# A nanobody against a Microvirga head-tail connector protein

The target was a head-tail connector protein, or possibly one domain of it, from an unclassified Microvirga. Its binding site lay mostly on helices, where nonpolar side chains mingled with polar and charged ones. The binder was a 125-residue nanobody.

Target sequence: MAEPFVTLEEAKAYLRIDHTDDDVRLGILLRAAQRWALDECRLTEAPTSLVVLDQFKTAALLKLEDLFDGSATGERTLRARELIDSHRVLRV

Starting nanobody: QVQLQESGGGLVQAGGSLRLSCAASGHTRSLLAMGWFRQAPGKEREFVGAITLITGFTSYADSVKDRFTISRDNAKNTVYLEMNNLKPEDTAVYYCAAAPGLPGYGFRPEEYDYWGQGTQVTVSS

The predicted pose of the binder on its target:
Amino acid sequence: MAEPFVTLEEAKAYLRIDHTDDDVRLGILLRAAQRWALDECRLTEAPTSLVVLDQFKTAALLKLEDLFDGSATGERTLRARELIDSHRVLRV
Amino acid sequence: QVQLQESGGGLVQAGGSLRLSCAASGHTRSLLAMGWFRQAPGKEREFVGAITLITGFTSYADSVKDRFTISRDNAKNTVYLEMNNLKPEDTAVYYCAAAPGLPGYGFRPEEYDYWGQGTQVTVSS
């Protein structure tokens, strides 16, 4: 598993959650969202460029929101893919 | 649709400070970035700085990096440009811009879909 690049606190701030009742579920979904973002671009680690890393953080948070709402491929997931698509690594 | 309204421009002496505001209305939930550009008479519109709305990541043109600060208030759908140590060369019409995507470098006007009408900032020597 690549190192996390979005904190639970950042995720909760984005989702506007100010309690701890969902922390375990959010943690699981946040790990899934971060893995999804890297996998879409065939990366094993988060990018080191601050600008590119922010694009991946944004994509992971959009994906997380879809997952939290119970939608695996909602509109936010499509937007998230578009944000990071240019960083996709092509392999033979 | 998104509408952007700048405010806070005016006349200020060199070395002074000014804070611009840009309020967004309409379909603001679709926005991922907001930025500031400026255009002096006879010059091309140039990038000043930008902020990403989900994470709050900021970027600035080198010419303003140590003097200008961008911040946001997502509850009010508003971004601010705090300008300090103003110089006569900062005189321009300042435009707020917004985009539903994240601009790759943040400094190209074509990456922004929505624009305000501008507010004049004049710095006297």

Residues are numbered sequentially along each chain, without an antibody numbering scheme. All structures and changes in binding were computed, and none was confirmed by measurement. Each mutant was built from and compared with the best design so far, called the parent.

## Contacts across the three binding loops

The first mutant had aspartate in place of Ser30 in CDR1 and leucine in place of Phe57 in CDR2. Here predicted binding held about steady. Asp30 kept the backbone hydrogen bond to target Arg79 and added a salt bridge with it. Leu57 still lay against target Asp54 but lost the ring's contacts with target Leu50 and Val51. Gain and loss may have cancelled, and the parent was retained.

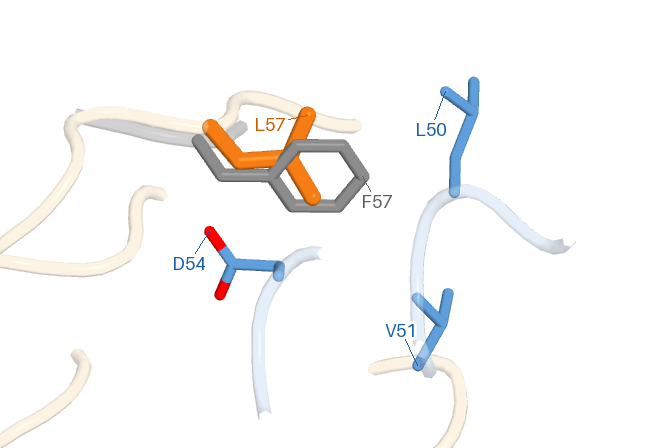
Leucine in place of binder Phe57 near target Leu50, Val51 and Asp54, with the old side chain gray, the new one orange and target residues blue. These views use one predicted model apiece and draw its polar contacts as dashes; only those that persist from model to model count as bonds in the text.

For the binder carrying tyrosine in place of Pro100 and threonine in place of Pro103, both in CDR3, predicted association was disfavored relative to the parent. No reliable binding pose emerged. The backbone of Pro100 had hydrogen-bonded to target Arg79, while Pro103 had no stable contact. Removing two prolines may have loosened the loop.

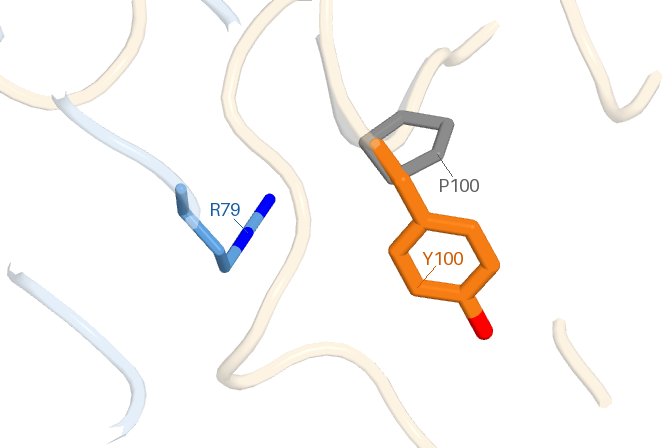
Tyrosine in place of binder Pro100, with target Arg79.

Relative to the parent, serine in place of Ala99 in CDR3 was predicted to favor complex formation. Neither side chain made lasting contact with the target. Elsewhere, binder Thr55 gained packing against target Lys57, and binder Tyr105 against target Val51, suggesting an indirect effect on how the loops sat. This mutant became the parent.

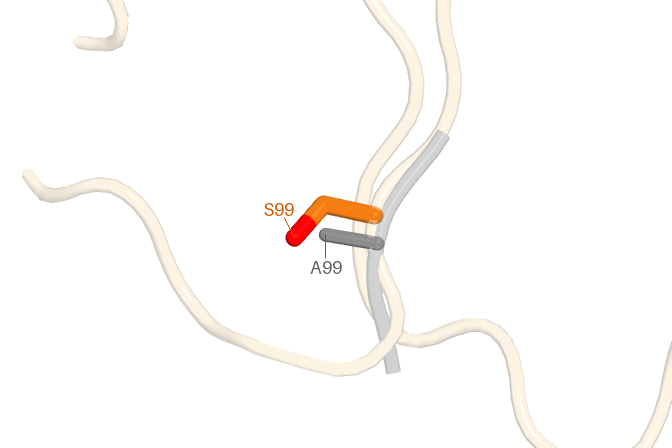
Serine in place of binder Ala99, with no target residue close enough to be drawn.

With valine in place of Thr52 in CDR2, predicted binding deteriorated. Threonine had hydrogen-bonded to target Asp54, whereas valine only grazed target Asp54 and Thr58. The two side chains are similar in shape, so the missing hydroxyl was the likely cause.

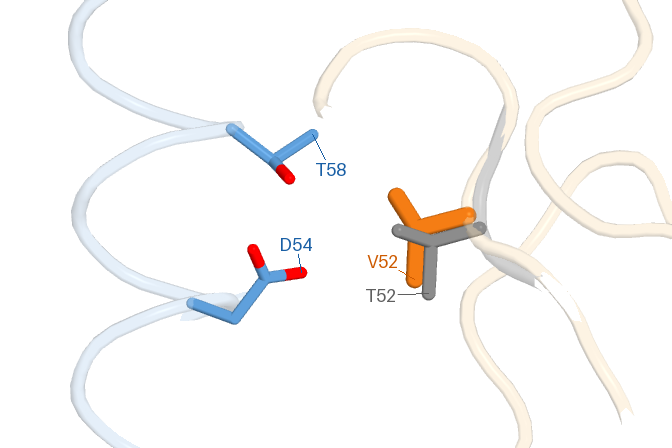
Valine in place of binder Thr52, beside target Asp54 and Thr58.

The form with isoleucine in place of Leu32 in CDR1 and serine in place of Gly104 in CDR3 gripped the target less tightly in the model. Ile32 kept leucine's contact with target Arg79 but not with target Leu83. Ser104 lost glycine's faint contact with target Val51, and binder Leu102 came away from target Thr58. Either mutation could have disturbed the packing.

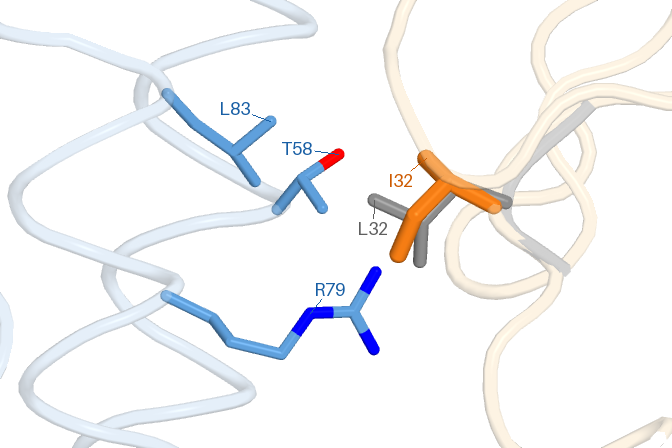
Isoleucine in place of binder Leu32, near target Thr58, Arg79 and Leu83.

The mutant with tyrosine in place of Arg29 in CDR1 and arginine in place of Phe57 was predicted to engage the target less strongly than the parent did. Either residue at position 29 only brushed target Arg79. Arg57 formed a salt bridge with target Asp54 but gave up target Leu50 and Val51. Binder Thr52 also lost its hydrogen bond to that aspartate, and binder Thr55 its packing on target Lys57. The new charge pair may have displaced more useful contacts.

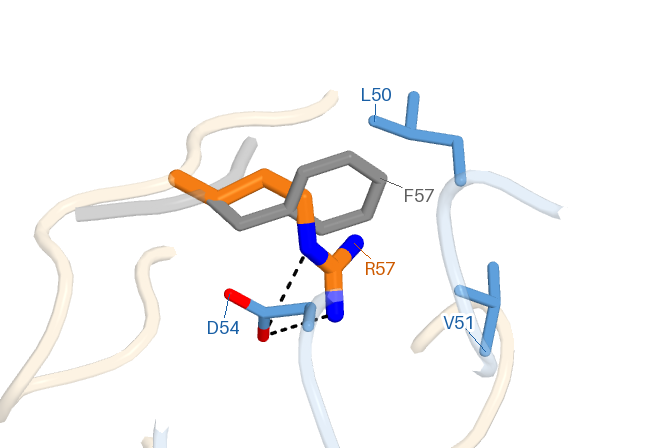
Arginine in place of binder Phe57, near target Leu50, Val51 and Asp54.

## The CDR2 threonines at target Asp54

Histidine in place of Thr52 lowered predicted binding sharply. The complex could not be modelled with confidence. Histidine can donate a hydrogen bond, but its ring was probably too bulky to do so where threonine had met target Asp54.

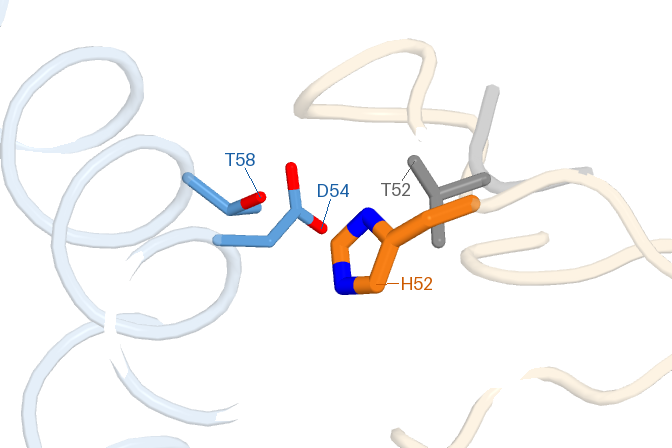
Histidine in place of binder Thr52, laid onto the parent's pose beside target Asp54 and Thr58.

For the binder carrying leucine in place of Thr55 in CDR2, predicted association was strongly disfavored. Again no dependable pose was found. Thr55 had hydrogen-bonded to target Asp54 while packing against it and target Lys57. Leucine is larger and has no hydroxyl, and either difference could have mattered.

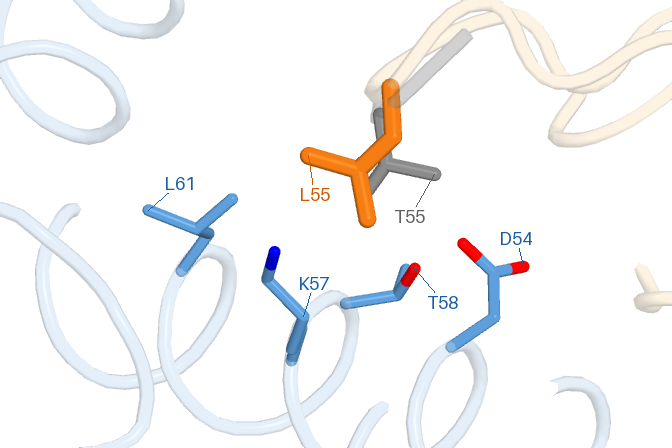
Leucine in place of binder Thr55, near target Asp54, Lys57, Thr58 and Leu61.

## Packing along the helices and the contact with target Arg79

Relative to the parent, isoleucine in place of both Ser30 and Leu102 was predicted to disfavor complex formation greatly. The binder's placement became uncertain. Ser30 had bonded to target Arg79 through its backbone, and Leu102, in CDR3, had packed against target Gln55, Thr58 and Leu83. Isoleucine branches closer to the backbone than leucine and may have fitted poorly there, although the two mutations were not separated.

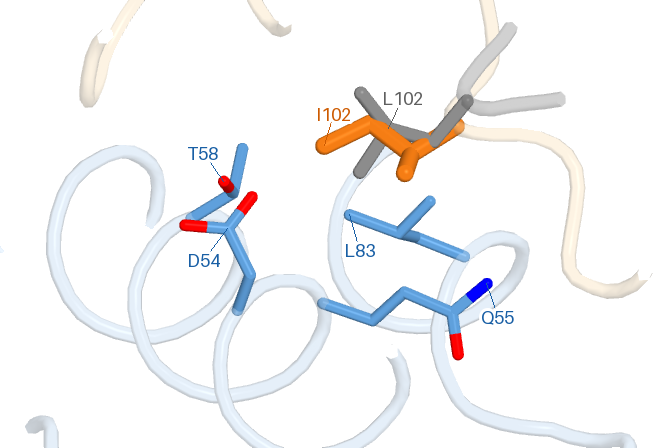
Isoleucine in place of binder Leu102, near target Asp54, Gln55, Thr58 and Leu83.

With phenylalanine in place of Leu102, computed binding deteriorated. The ring kept contact with target Gln55 and Leu83 but lost target Thr58, and binder Leu32 parted from target Leu83. The position seemed to need leucine's shape as well as its nonpolar character.

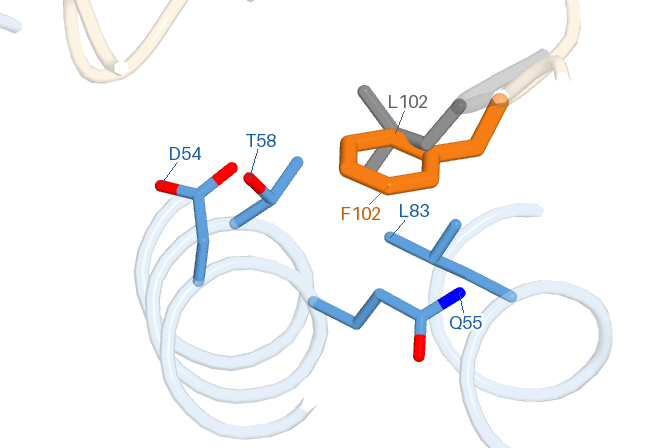
Phenylalanine in place of binder Leu102, near target Asp54, Gln55, Thr58 and Leu83.

The form with proline in place of Ile54 in CDR2 was predicted to grip the target more tightly. Proline kept isoleucine's packing against target Tyr14 and Thr58 but gave up target Leu61 and Leu62. Binder Leu32 gained contact with target Thr58, while binder Tyr105 left target Val51. The compact ring may have stiffened the loop or let it seat better. This mutant became the parent, carrying Ser99 and Pro54.

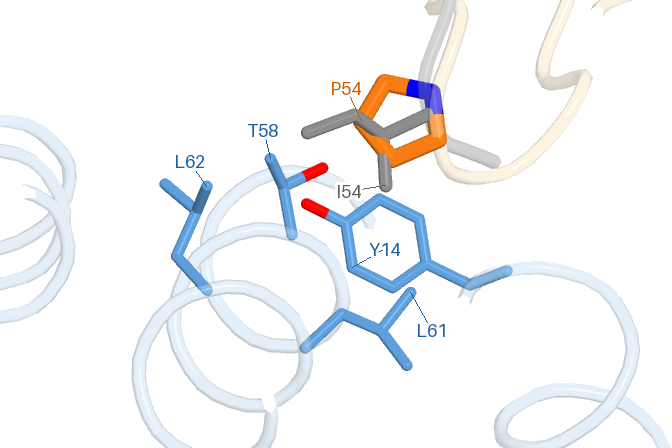
Proline in place of binder Ile54, near target Tyr14, Thr58, Leu61 and Leu62.

The mutant with isoleucine in place of both Ser30 and Tyr112, the latter in CDR3, engaged the target more strongly than the parent in the model. Ile30 preserved the backbone hydrogen bond to target Arg79, and position 112 had no stable contact before or after. Binder Tyr105 regained target Val51, but the contacts did not show which mutation helped. Both were carried forward. Tolerance of Ile30 here cast suspicion on Ile102 in the earlier pair, although the parent had since changed.

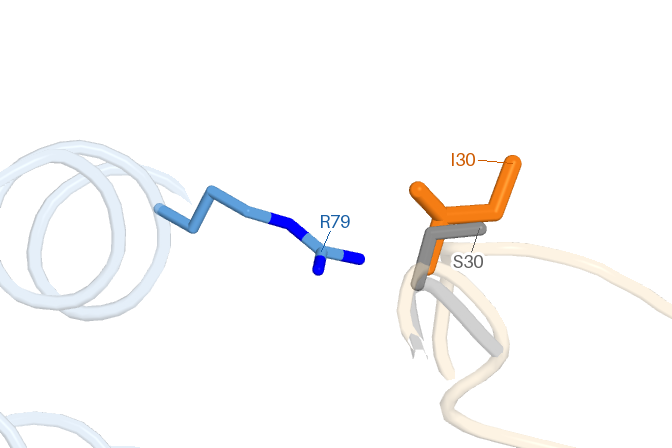
Isoleucine in place of binder Ser30, with target Arg79.

## Around target Asp54 and Thr58

Here valine in place of Thr52, together with isoleucine in place of Tyr105 in CDR3, lowered predicted binding greatly. Val52 again lacked the hydrogen bond to target Asp54, and Ile105 lost tyrosine's packing against target Val51. The drop exceeded that for valine alone in an earlier parent, hinting that Tyr105 also contributed.

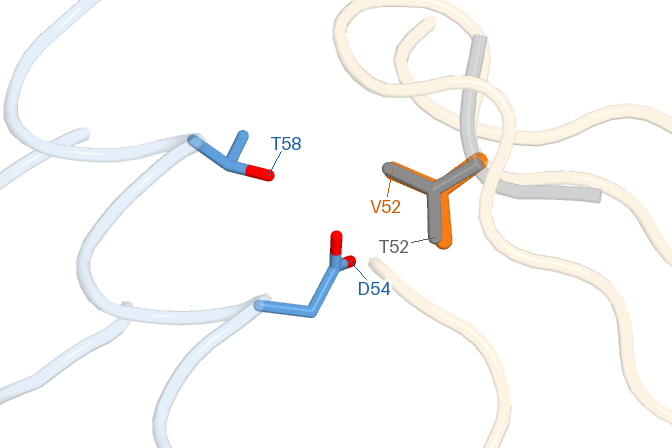
Valine in place of binder Thr52, beside target Asp54 and Thr58.

For the binder carrying serine in place of Thr55, predicted association was much less favorable than for the parent. Serine kept the hydrogen bond to target Asp54 but lost the packing against target Lys57 and Thr58. Taken with the leucine mutant, this suggested that the position needed threonine's methyl group and hydroxyl together in a small side chain.

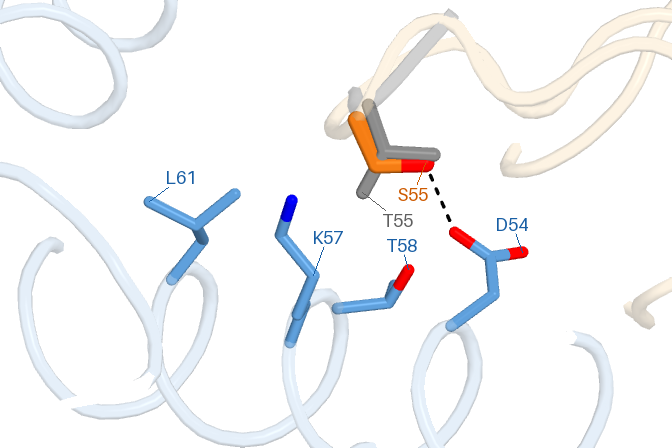
Serine in place of binder Thr55, near target Asp54, Lys57, Thr58 and Leu61.

Relative to the parent, isoleucine in place of Thr52 seemed, by prediction, to disfavor complex formation. Like valine, it merely skimmed target Asp54 and Thr58. Binder Tyr105 now hydrogen-bonded to and packed against that aspartate, but binder Leu32 lost target Leu62, Arg79 and Leu83. A substitute donor apparently could not make up for the small hydroxyl-bearing residue.

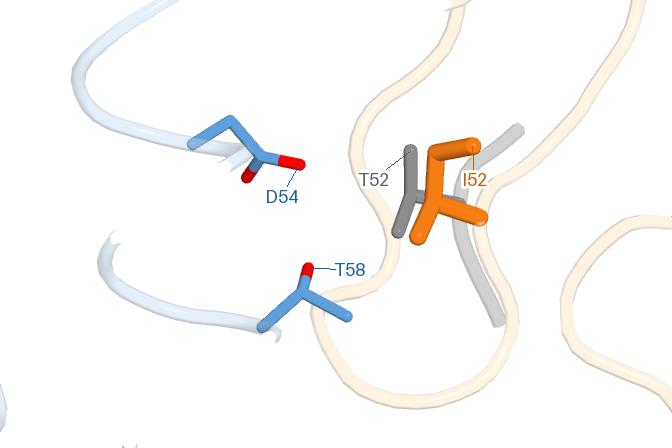
Isoleucine in place of binder Thr52, beside target Asp54 and Thr58.

With tryptophan in place of Pro54, predicted binding deteriorated markedly. Tryptophan still touched target Tyr14 but lost target Thr58. Asn74 in the binder's framework lost a backbone hydrogen bond to target Arg16, and binder Arg29 came near that like charge. The large ring probably pushed the binder out of position.

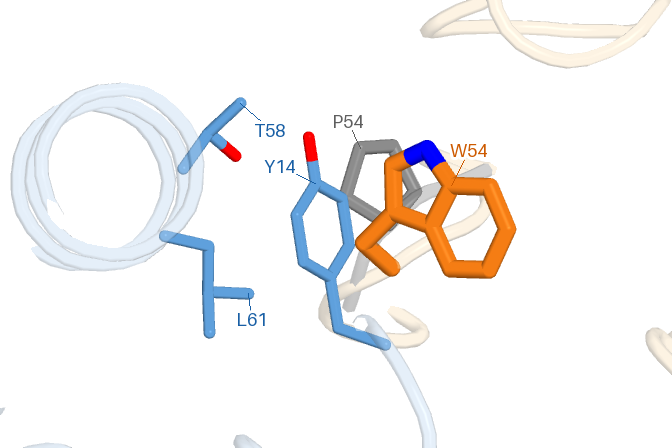
Tryptophan in place of binder Pro54, near target Tyr14, Thr58 and Leu61.

## Phe57 and the CDR3 loop

The form with tryptophan in place of Phe57 and tyrosine in place of Gly104 gripped the target far less tightly in the model. Trp57 kept the contacts with target Leu50, Val51 and Asp54. Where glycine had scarcely reached the surface, Tyr104 packed against target Val51, Asp54 and Gln55 and hydrogen-bonded to the aspartate. Binder Asn77 also bonded to target Arg16. However, binder Thr52 lost its bond to target Asp54, and binder Leu32 left target Thr58 and Leu83. The added bulk may have crowded out established contacts.

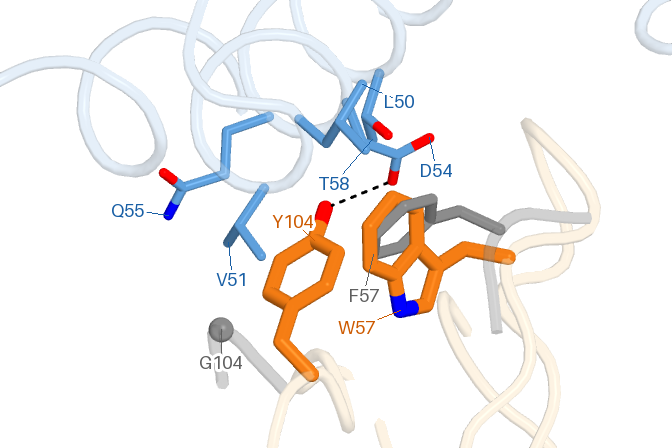
Tryptophan in place of binder Phe57 and tyrosine in place of binder Gly104, near target Leu50, Val51, Asp54, Gln55 and Thr58.

The mutant with tryptophan in place of Pro100 was predicted to engage the target less strongly than the parent did. The backbone hydrogen bond to target Arg79 survived, so the contacts did not explain the loss. As with the earlier tyrosine, proline's restraint on the loop may have been missed.

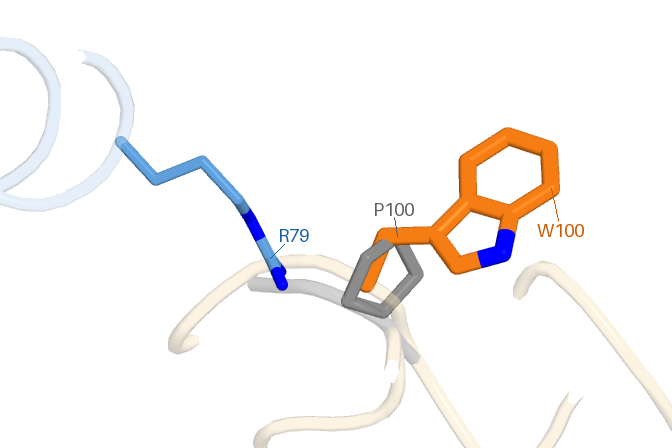
Tryptophan in place of binder Pro100, with target Arg79.

## What the target wants from a binder

The best design carried Ile30, Pro54, Ser99 and Ile112. Its interface was modelled confidently, and its predicted binding was far better than that of the starting nanobody.

Final sequence: QVQLQESGGGLVQAGGSLRLSCAASGHTRILLAMGWFRQAPGKEREFVGAITLPTGFTSYADSVKDRFTISRDNAKNTVYLEMNNLKPEDTAVYYCAASPGLPGYGFRPEEIDYWGQGTQVTVSS

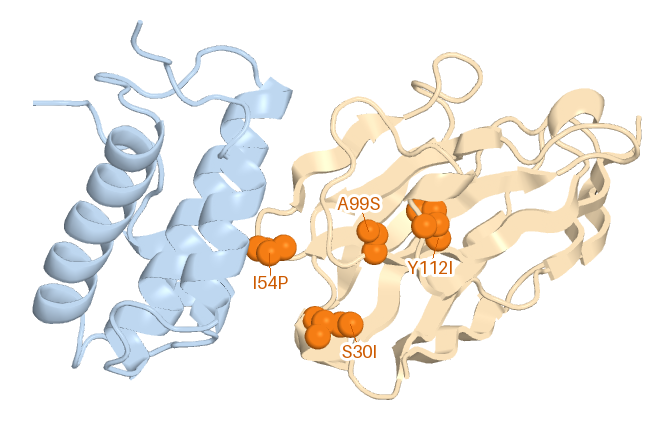
The final complex, with the target pale blue, the binder pale orange and side chains that differ from the start as orange spheres.

The predictions favored threonines at binder positions 52 and 55, both hydrogen-bonding to target Asp54, with Thr55 also packing against target Lys57 and Thr58. Between them, a compact proline at binder position 54 suited target Tyr14 and Thr58. Binder Leu32 and Leu102 covered target Thr58 and Leu83, while binder Phe57 lay over target Leu50 and Val51, and Tyr105 against the same valine. Of these four packing residues, only Leu102 was mutated alone.

Target Arg79 was held by backbone hydrogen bonds from binder position 30, which accepted varied side chains, and position 100, where proline was preferred. Serine was favored at binder position 99 without any direct contact. The predictions argued against replacing either threonine, against large rings at binder positions 54, 100 and 102, and against new contacts to target Asp54 gained at the expense of the bond from binder Thr52.